How do you grip a surface where oily rings lie among charged side chains? Covering the rings sheds water favorably, but covering a charge is costly unless it finds a partner. That is the problem posed by this largely helical site on a GIY-YIG domain-containing protein from Bacillota.

The target: MRIFFFLGASGLFYVYIVECKDGTLYTGWTVDIEKRLTAHNRGKGAKYTRSRFPVVLKYLEQVASKPEAFQREYSIKQLTREQKYQLIAQSKSDQLT

Our starting antibody Fv: VH: EVQLVQSGAEVKKPGSSVKVSCKASGYTFTDYIISWVRQAPGQGLEWMGEIYAGDDITYYAQKFQGRVTITADESTSTAYMELSSLRSEDTAVYYCARQDSWDGYPFDYWGQGTLVTVSS VL: NFMLTQPHSVSESPGKTVTISCTRSSGKIPIPLLQWYQQRPGSAPTTVIYRGNNRPSGVPDRFSGSIDSSSNSASLTISGLKTEDEADYYCQSQDDSVNTYVFGGGTKLTVL

The predicted pose of the binder on its target:
């Protein structure tokens, strides 16, 4: 019998944006978004968010690999606040259609 | 302070298995990825695989797929790498190294290395 | 699948500047996926450059990194060479299509 973890199987990778308590945005990546959000909201998150919780998930994108997650996170971090909100608005519009 | 302390050197016969441990201290173990990297004598570095210690998700290099198993025990903050069907070319120093899964960069701390010698 | 090619060895005198190249065989080097490590004999590697051109805390500013997309290569530059810089240096990147790490073959730096 083969189980998923013994094969080193491809997991899912996520890039996300949260809005912090102070209204600022944080971009990150993860393999488990539910665990990641829980850690943020217990004050056990990244250095930036530890004093700015609770956070609210605003953007979530699935990617196929860790290198893609790193590259996508990097490019999103280069965006201005306005551009990040445009990205967030685009994703909500797509969900409604 | 941050430490990654590996188990001691081992001498193995061809065809056997070895399991190397990497005990972490000084940080939150489940926030980090643990990678295993080996270095044959006089040779360069070769990545073997990794485990997301908080999620028990593993990834292996194609070369080692089927021979390597990486595990983690949260209760002891220890990662393990087991390499089976050992051959003489598996003689190497085996390192564990970590990456912060939040905002870190790859391999910001390395264990001291574990020499595994495979000889008849 | 790609390889990272480094010169086998380089040497230079104390106080001078050396550049170690790292060339990717196919595809482009993504900036956030390029690191450099220093390894002294008998020791574990330590990071000197991450994500193309960033220094970890405690690494002297005489260490710098760059990526030249036209030649598809990265460079580690060490200025003001000190005898303590004598070590092996490895570049490292990741394969875009699979979750693996690729190291260059290493460069032995001798400070004469």
């Amino acid at each position: 019998m083969r189980i998923f973890f013994f094969l080193g199987a491809s997991g899912l990778f996520y890039v996300y944006i949260v809005e912090c308590k102070d209204g600022t945005l944080y971009t990150g990546w993860t393999v488990d978004i539910e665990k990641r959000l829980t850690a943020h909201n217990r004050g056990k998150g990244a250095k930036y968010t530890r004093s700015r919780f609770p956070v609210v998930l605003k953007y979530l994108e699935q990617v196929a690999s860790k290198p893609e997650a790193f590259q996508r996170e990097y490019s999103i971090k280069q965006l201005t606040r306005e551009q990040k909100y445009q990205l967030i608005a685009q994703s909500k519009s797509d969900q409604l259609t | 302070e941050v430490q990654l302390v590996q188990s001691g050197a081992e001498v193995k016969k061809p065809g056997s298995s070895v399991k190397v441990s990497c005990k972490a201290s000084g940080y939150t173990f489940t926030d980090y990825i643990i990678s295993w990297v080996r270095q044959a004598p006089g040779q360069g570095l070769e990545w073997m695989g990794e485990i997301y210690a908080g999620d028990d998700i593993t990834y292996y290099a194609q070369k080692f797929q089927g021979r390597v198993t990486i595990t983690a025990d949260e209760s002891t903050s220890t990662a393990y790498m087991e390499l089976s069907s050992l051959r003489s070319e598996d003689t190497a120093v085996y390192y564990c190294a970590r990456q912060d899964s939040w905002d870190g960069y790859p391999f910001d701390y390395w264990g001291q290395g574990t020499l595994v010698t495979v000889s008849s | 699948n790609f390889m990272l090619t480094q010169p086998h060895s380089v040497s230079e005198s104390p106080g001078k500047t050396v550049t170690i190249s790292c060339t990717r065989s196919s595809g482009k080097i993504p900036i956030p996926l390029l690191q450099w490590y220093q390894q002294r004999p008998g020791s574990a590697p330590t990071t000197v450059i991450y994500r193309g051109n960033n220094r970890p805390s405690g690494v002297p500013d005489r260490f710098s990194g760059s990526i030249d997309s036209s030649s598809n290569s990265a460079s580690l530059t060490i200025s003001g060479l000190k005898t303590e810089d004598e070590a092996d240096y490895y570049c490292q990147s990741q394969d875009d299509s699979v979750n693996t790490y690729v190291f260059g073959g290493g460069t032995k730096l001798t400070v004469l």

Every structure and every change in binding here is computed, not measured. Binder residues carry HC (heavy chain) or LC (light chain), and unprefixed residues are the target's. Numbering is sequential along each chain. Each round alters the running best, initially the starting design.

## Round 1: HC I33D

Problem: HC Ile33, in CDR-H1, rests against the target's Trp29. Is binding gained or reduced with I33D?

Solution: Reduced, by prediction, so we retain the starting design. The aspartate cannot be placed reliably, but a charge is probably a poor substitute for hydrocarbon beside an indole ring.

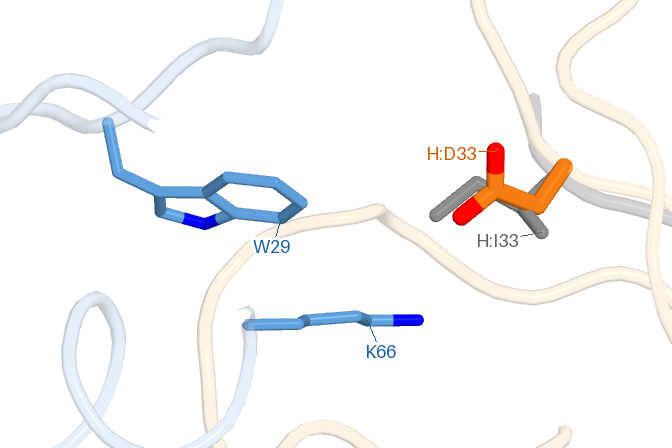
HC I33D, laid onto the earlier pose near Trp29 and Lys66, with the old side chain gray, the new one orange and target residues blue. Each close-up shows one of several predicted models, with close polar atoms joined by dashes; the discussion ignores those that don't recur across predictions.

## Round 2: HC Q99E

Problem: HC Gln99, in CDR-H3, hydrogen-bonds to Lys66. Q99E: keep or toss?

Solution: Keep; predicted binding improves, giving a new running best. Glutamate forms a salt bridge with Lys66, likely helping by adding charge at the same reach. Meanwhile, a backbone hydrogen bond to Lys35 passes from HC Gly54 to HC Thr30.

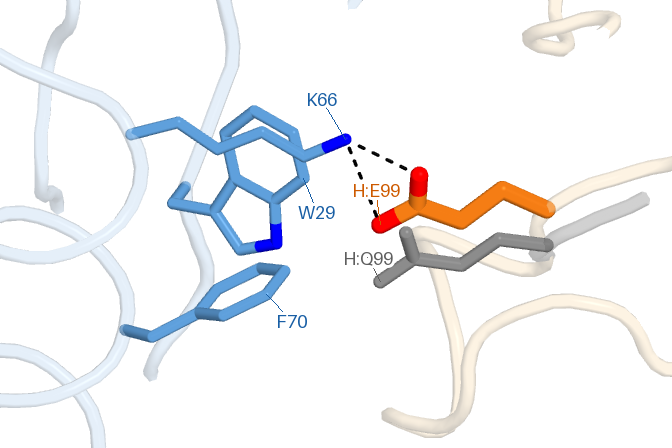
HC Q99E with Trp29, Lys66 and Phe70.

## Round 3: LC Q94L

Problem: LC Gln94, in CDR-L3, lies against Pro67 and Phe70. How does Q94L alter recognition of the target?

Solution: Modelled recognition improves, and we carry the change forward. Leucine keeps those neighbors and adds Lys66. This nonpolar stretch of helix presumably prefers hydrocarbon to an amide.

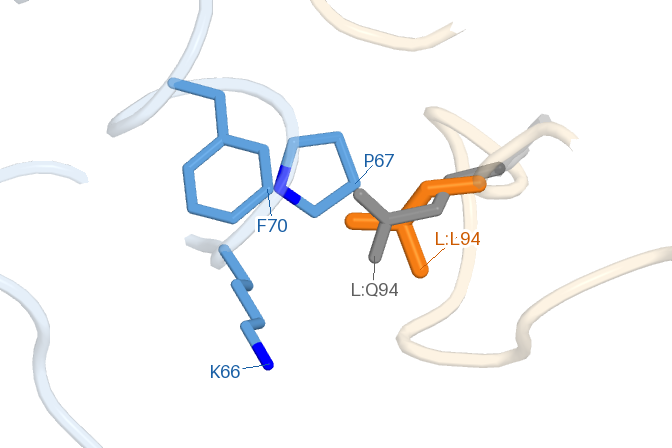
LC Q94L with Lys66, Pro67 and Phe70.

## Round 4: HC I57M

Problem: HC Ile57, in CDR-H2, touches Val31. How would you rate I57M: helps, hurts, or neutral?

Solution: It hurts predicted binding badly, so isoleucine stays. Methionine's position is uncertain, leaving no contacts to explain the loss. Perhaps a stiff, branched side chain fits better than a flexible one.

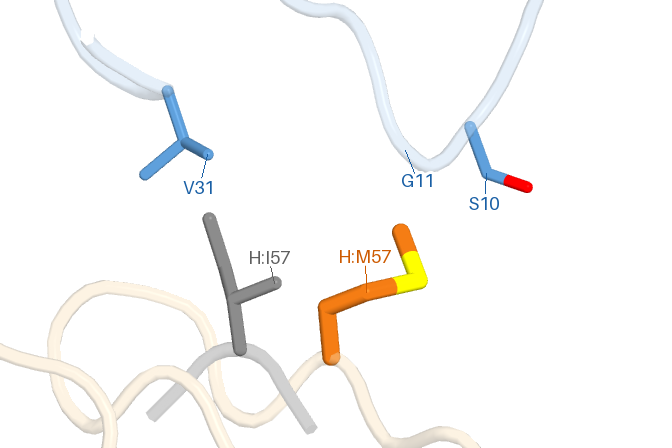
HC I57M with Ser10, Gly11 and Val31.

## Round 5: HC Y59S

Problem: HC Tyr59, in CDR-H2, leans on Phe13. Which way does affinity move with Y59S?

Solution: Downward, in the calculation, and we drop the change. Serine makes no lasting contact, probably being too short to reach the target.

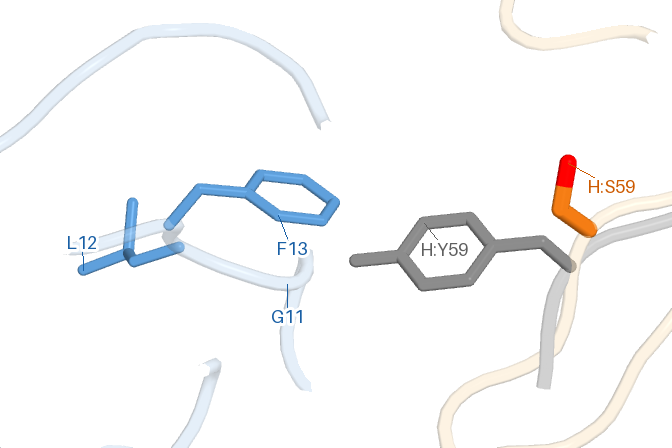
HC Y59S with Gly11, Leu12 and Phe13.

## Round 6: HC Y59W

Problem: Start again from HC Tyr59 against Phe13. Can you tell me whether Y59W gains or loses affinity?

Solution: It loses predicted affinity, so tyrosine remains. Tryptophan still meets Phe13, but HC Thr30 loses Lys35, HC Tyr52 loses Trp29, and LC Leu33 loses Gln71. The bulkier ring may nudge the interface out of register.

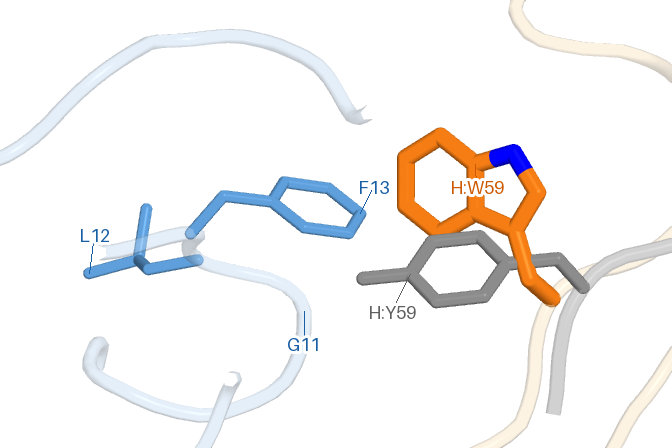
HC Y59W with Gly11, Leu12 and Phe13.

## Round 7: HC S101P

Problem: HC Ser101, in CDR-H3, touches Trp29 and hydrogen-bonds to Arg36. Is binding gained or reduced with S101P?

Solution: Sharply reduced, by prediction; we keep serine. Proline touches Trp29 but forfeits the Arg36 bond, and LC Leu33 leaves Gln71. Losing the hydroxyl and constraining the backbone could both contribute.

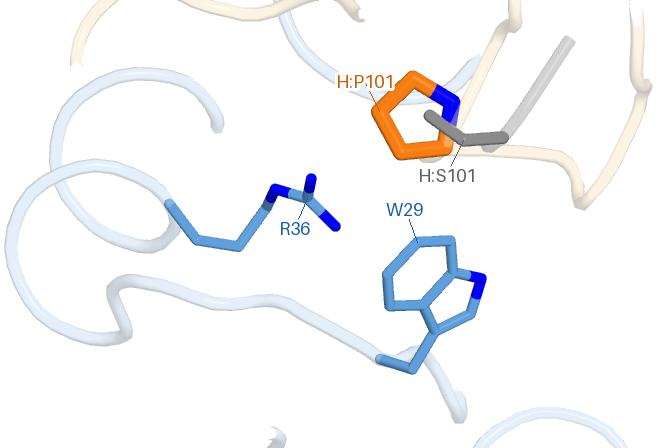
HC S101P with Trp29 and Arg36.

## Round 8: HC W102F

Problem: HC Trp102, in CDR-H3, nestles among Arg36, Ala39, His40, Gly45 and Ala46, its backbone hydrogen-bonded to Tyr26. W102F: keep or toss?

Solution: Keep; computed binding improves, and the change joins the running best. Phenylalanine retains all those partners but His40, while LC Pro32 and LC Leu33 lose Gln71. Lost contacts hardly explain a gain, but the smaller ring may sit with less strain.

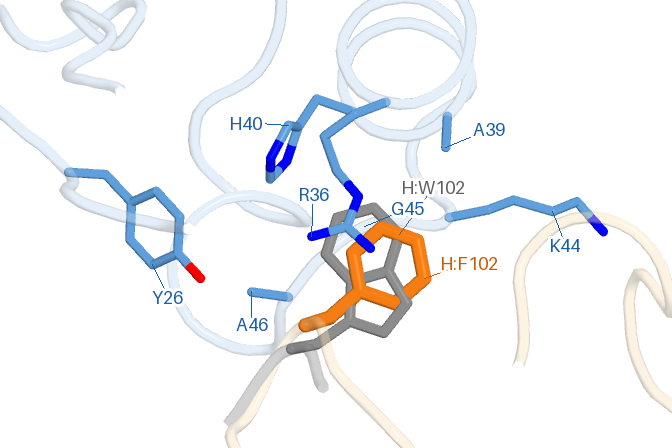
HC W102F with Tyr26, Arg36, Ala39, His40, Gly45 and Ala46.

## Round 9: HC S101W

Problem: HC Ser101 still touches Trp29 and bonds to Arg36. How does S101W alter recognition?

Solution: Modelled recognition worsens, so serine stays. Tryptophan spreads over the target's Trp29, Thr30, Val31 and Arg36, but the hydrogen bond goes, as does HC Asp55's contact with Asp32. Extra surface apparently cannot replace a small, well-placed polar group.

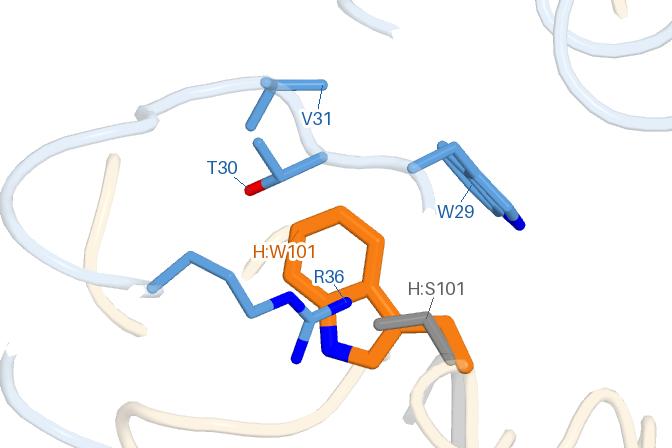
HC S101W with the target's Trp29, Thr30, Val31 and Arg36.

## Round 10: LC P30G

Problem: LC Pro30, in CDR-L1, sits against Gln71. Does P30G help, hurt, or count as neutral?

Solution: Roughly neutral for predicted binding, and the running best stands. Glycine has no persistent contact, while HC Ile33 picks up Trp29. The proline's contact seems to matter little.

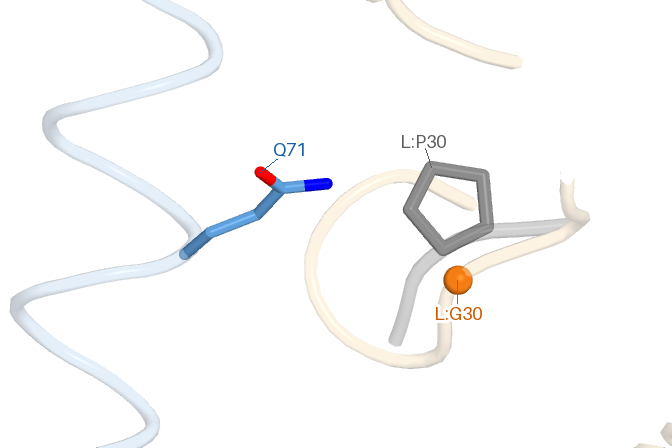
LC P30G with Gln71.

## Round 11: LC Y101L

Problem: LC Tyr101, in CDR-L3, hydrogen-bonds to Lys66. Which direction does affinity move with Y101L?

Solution: Downward, as computed, so we retain tyrosine. Leucine finds no stable hold on the target, plausibly because it is shorter and offers lysine no polar group.

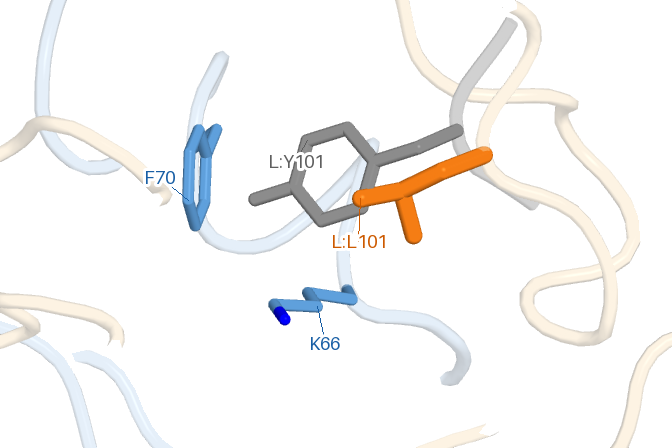
LC Y101L with Lys66 and Phe70.

## Round 12: HC E99I

Problem: HC Glu99 forms a salt bridge with Lys66. Tell me, does E99I gain or lose affinity?

Solution: It loses a great deal of predicted affinity, and glutamate stays. Isoleucine has no dependable placement. Unlike glutamine or glutamate, its side chain cannot bond to lysine, which probably leaves that charge poorly satisfied.

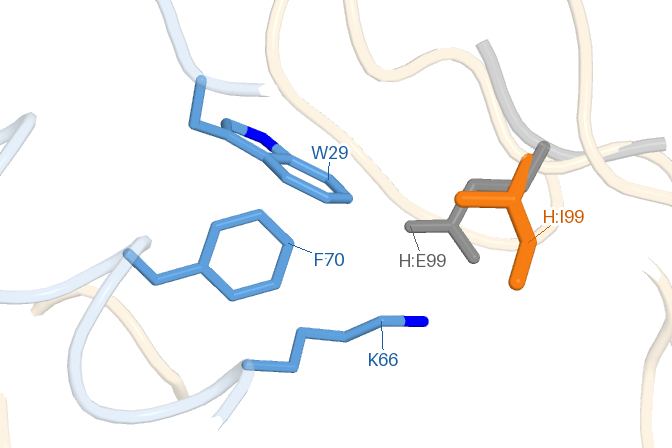
HC E99I with Trp29, Lys66 and Phe70.

## Round 13: HC G104N

Problem: HC Gly104, in CDR-H3, has no consistent partner on the target. Is binding gained or reduced with G104N?

Solution: Gained, by prediction, making this the running best. Asparagine hydrogen-bonds to Trp29 and Glu73 and lies against Phe70. Its amide, both donor and acceptor, likely fills unused space while satisfying polar neighbors.

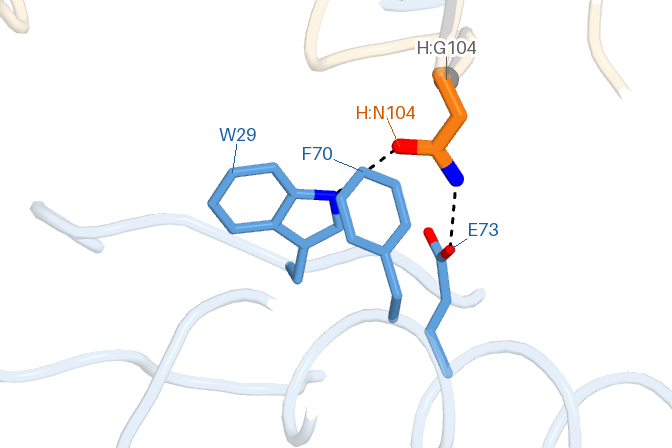
HC G104N with Trp29, Phe70 and Glu73.

## Round 14: HC F102Y

Problem: HC Phe102 contacts Arg36, Ala39, Gly45 and Ala46, with a backbone bond to Tyr26. F102Y: keep or toss?

Solution: Toss; computed binding worsens. The same partners remain, and LC Tyr101 regains a Lys66 bond absent from the running best, so contacts do not explain it. Perhaps the added hydroxyl sheds water without finding a partner.

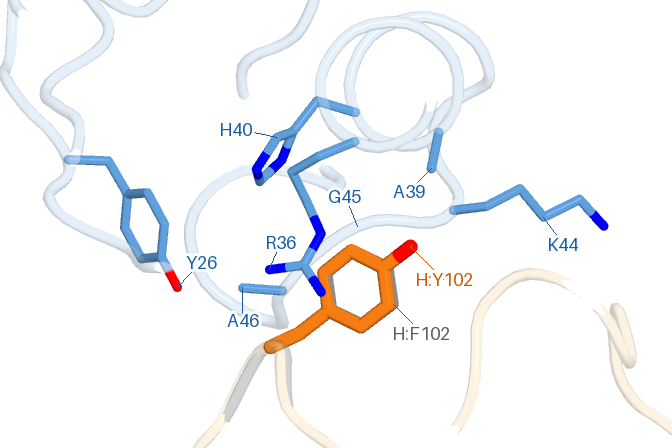
HC F102Y with Tyr26, Arg36, Ala39, Gly45 and Ala46.

## Round 15: HC G54E

Problem: HC Gly54, in CDR-H2, just grazes Lys35. How does G54E alter recognition?

Solution: Modelled recognition worsens greatly, so glycine remains. Glutamate meets Lys35 without a salt bridge. LC Tyr101 bonds to Lys66, but HC Thr30 loses Lys35 and HC Asp55 loses Asp32. The loop may need glycine's flexibility, or resist another acid near those aspartates.

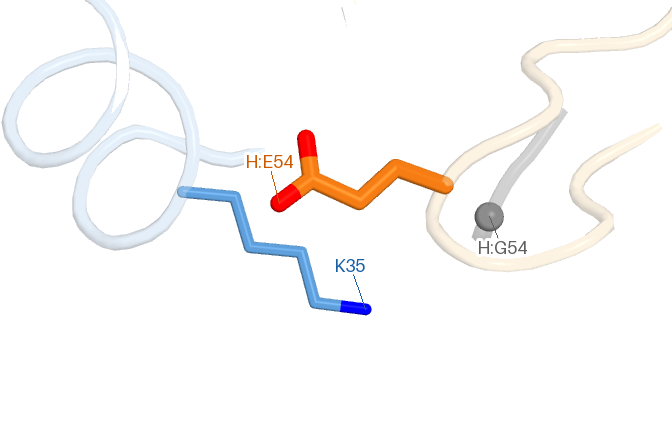
HC G54E with Lys35.

## Round 16: LC I31K

Problem: LC Ile31, in CDR-L1, rests on Tyr74. How do you rate I31K: helps, hurts, or neutral?

Solution: About neutral in the prediction, and we leave it behind. The Tyr74 contact gives way to a backbone hydrogen bond with Gln71, and LC Tyr101 bonds to Lys66. The gains and loss may simply cancel.

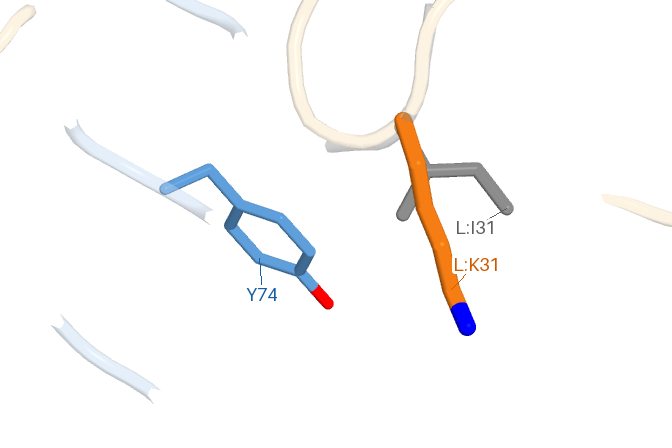
LC I31K with Tyr74.

## Round 17: HC Y59Q

Problem: HC Tyr59 still leans on Phe13. Which way does affinity move with Y59Q?

Solution: Hardly anywhere; predicted affinity stays put, as does the running best. Glutamine only brushes Phe13 and Lys66, while LC Tyr101 bonds to Lys66. Recalling serine and tryptophan, we might infer that reach without excess bulk matters more than a ring.

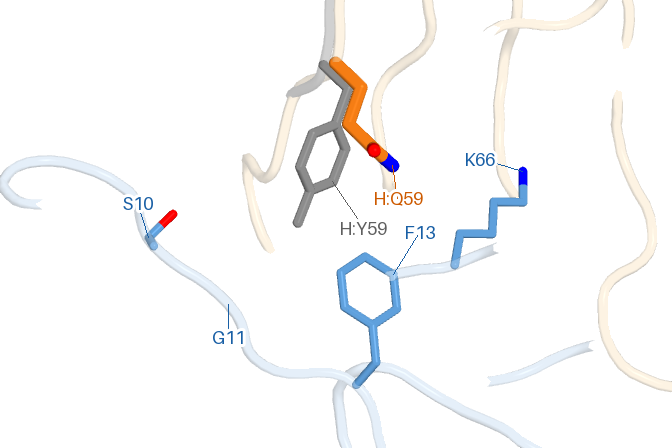
HC Y59Q with Ser10, Gly11, Phe13 and Lys66.

## What does this target want?

The overall best combines HC Q99E, HC W102F, HC G104N and LC Q94L, and is predicted to bind far better than the start.

Its sequence: VH: EVQLVQSGAEVKKPGSSVKVSCKASGYTFTDYIISWVRQAPGQGLEWMGEIYAGDDITYYAQKFQGRVTITADESTSTAYMELSSLRSEDTAVYYCAREDSFDNYPFDYWGQGTLVTVSS VL: NFMLTQPHSVSESPGKTVTISCTRSSGKIPIPLLQWYQQRPGSAPTTVIYRGNNRPSGVPDRFSGSIDSSSNSASLTISGLKTEDEADYYCQSLDDSVNTYVFGGGTKLTVL

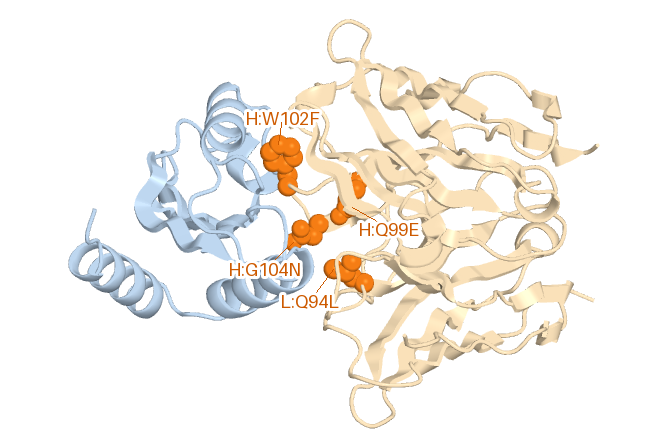
The final complex, with the target pale blue, the binder pale orange and side chains that differ from the start as orange spheres.

The predictions favor an interface built around CDR-H3: an acid at HC 99 for Lys66, a small hydrogen-bonding residue at HC 101 for Arg36, a plain phenyl ring at HC 102, and a short amide at HC 104 for Trp29 and Glu73. Around these, they favor branched hydrocarbons, with leucine at LC 94 against Pro67 and Phe70, and isoleucine at HC 33 and HC 57. They also prefer glycine at HC 54 and tyrosine at LC 101, although the latter's bond to Lys66 comes and goes. The modelled salt bridges from HC Glu50 to Lys66, HC Asp55 to Lys35 and HC Asp31 to Arg42 remain untested.

There is some latitude at LC 30 and LC 31, and HC 59 accepts tyrosine or glutamine, though serine and tryptophan fare worse. Above all, the predictions advise against isoleucine at HC 99, proline at HC 101, glutamate at HC 54 and methionine at HC 57. At HC 101 and HC 102, they favor a side chain that fits over one that merely touches more.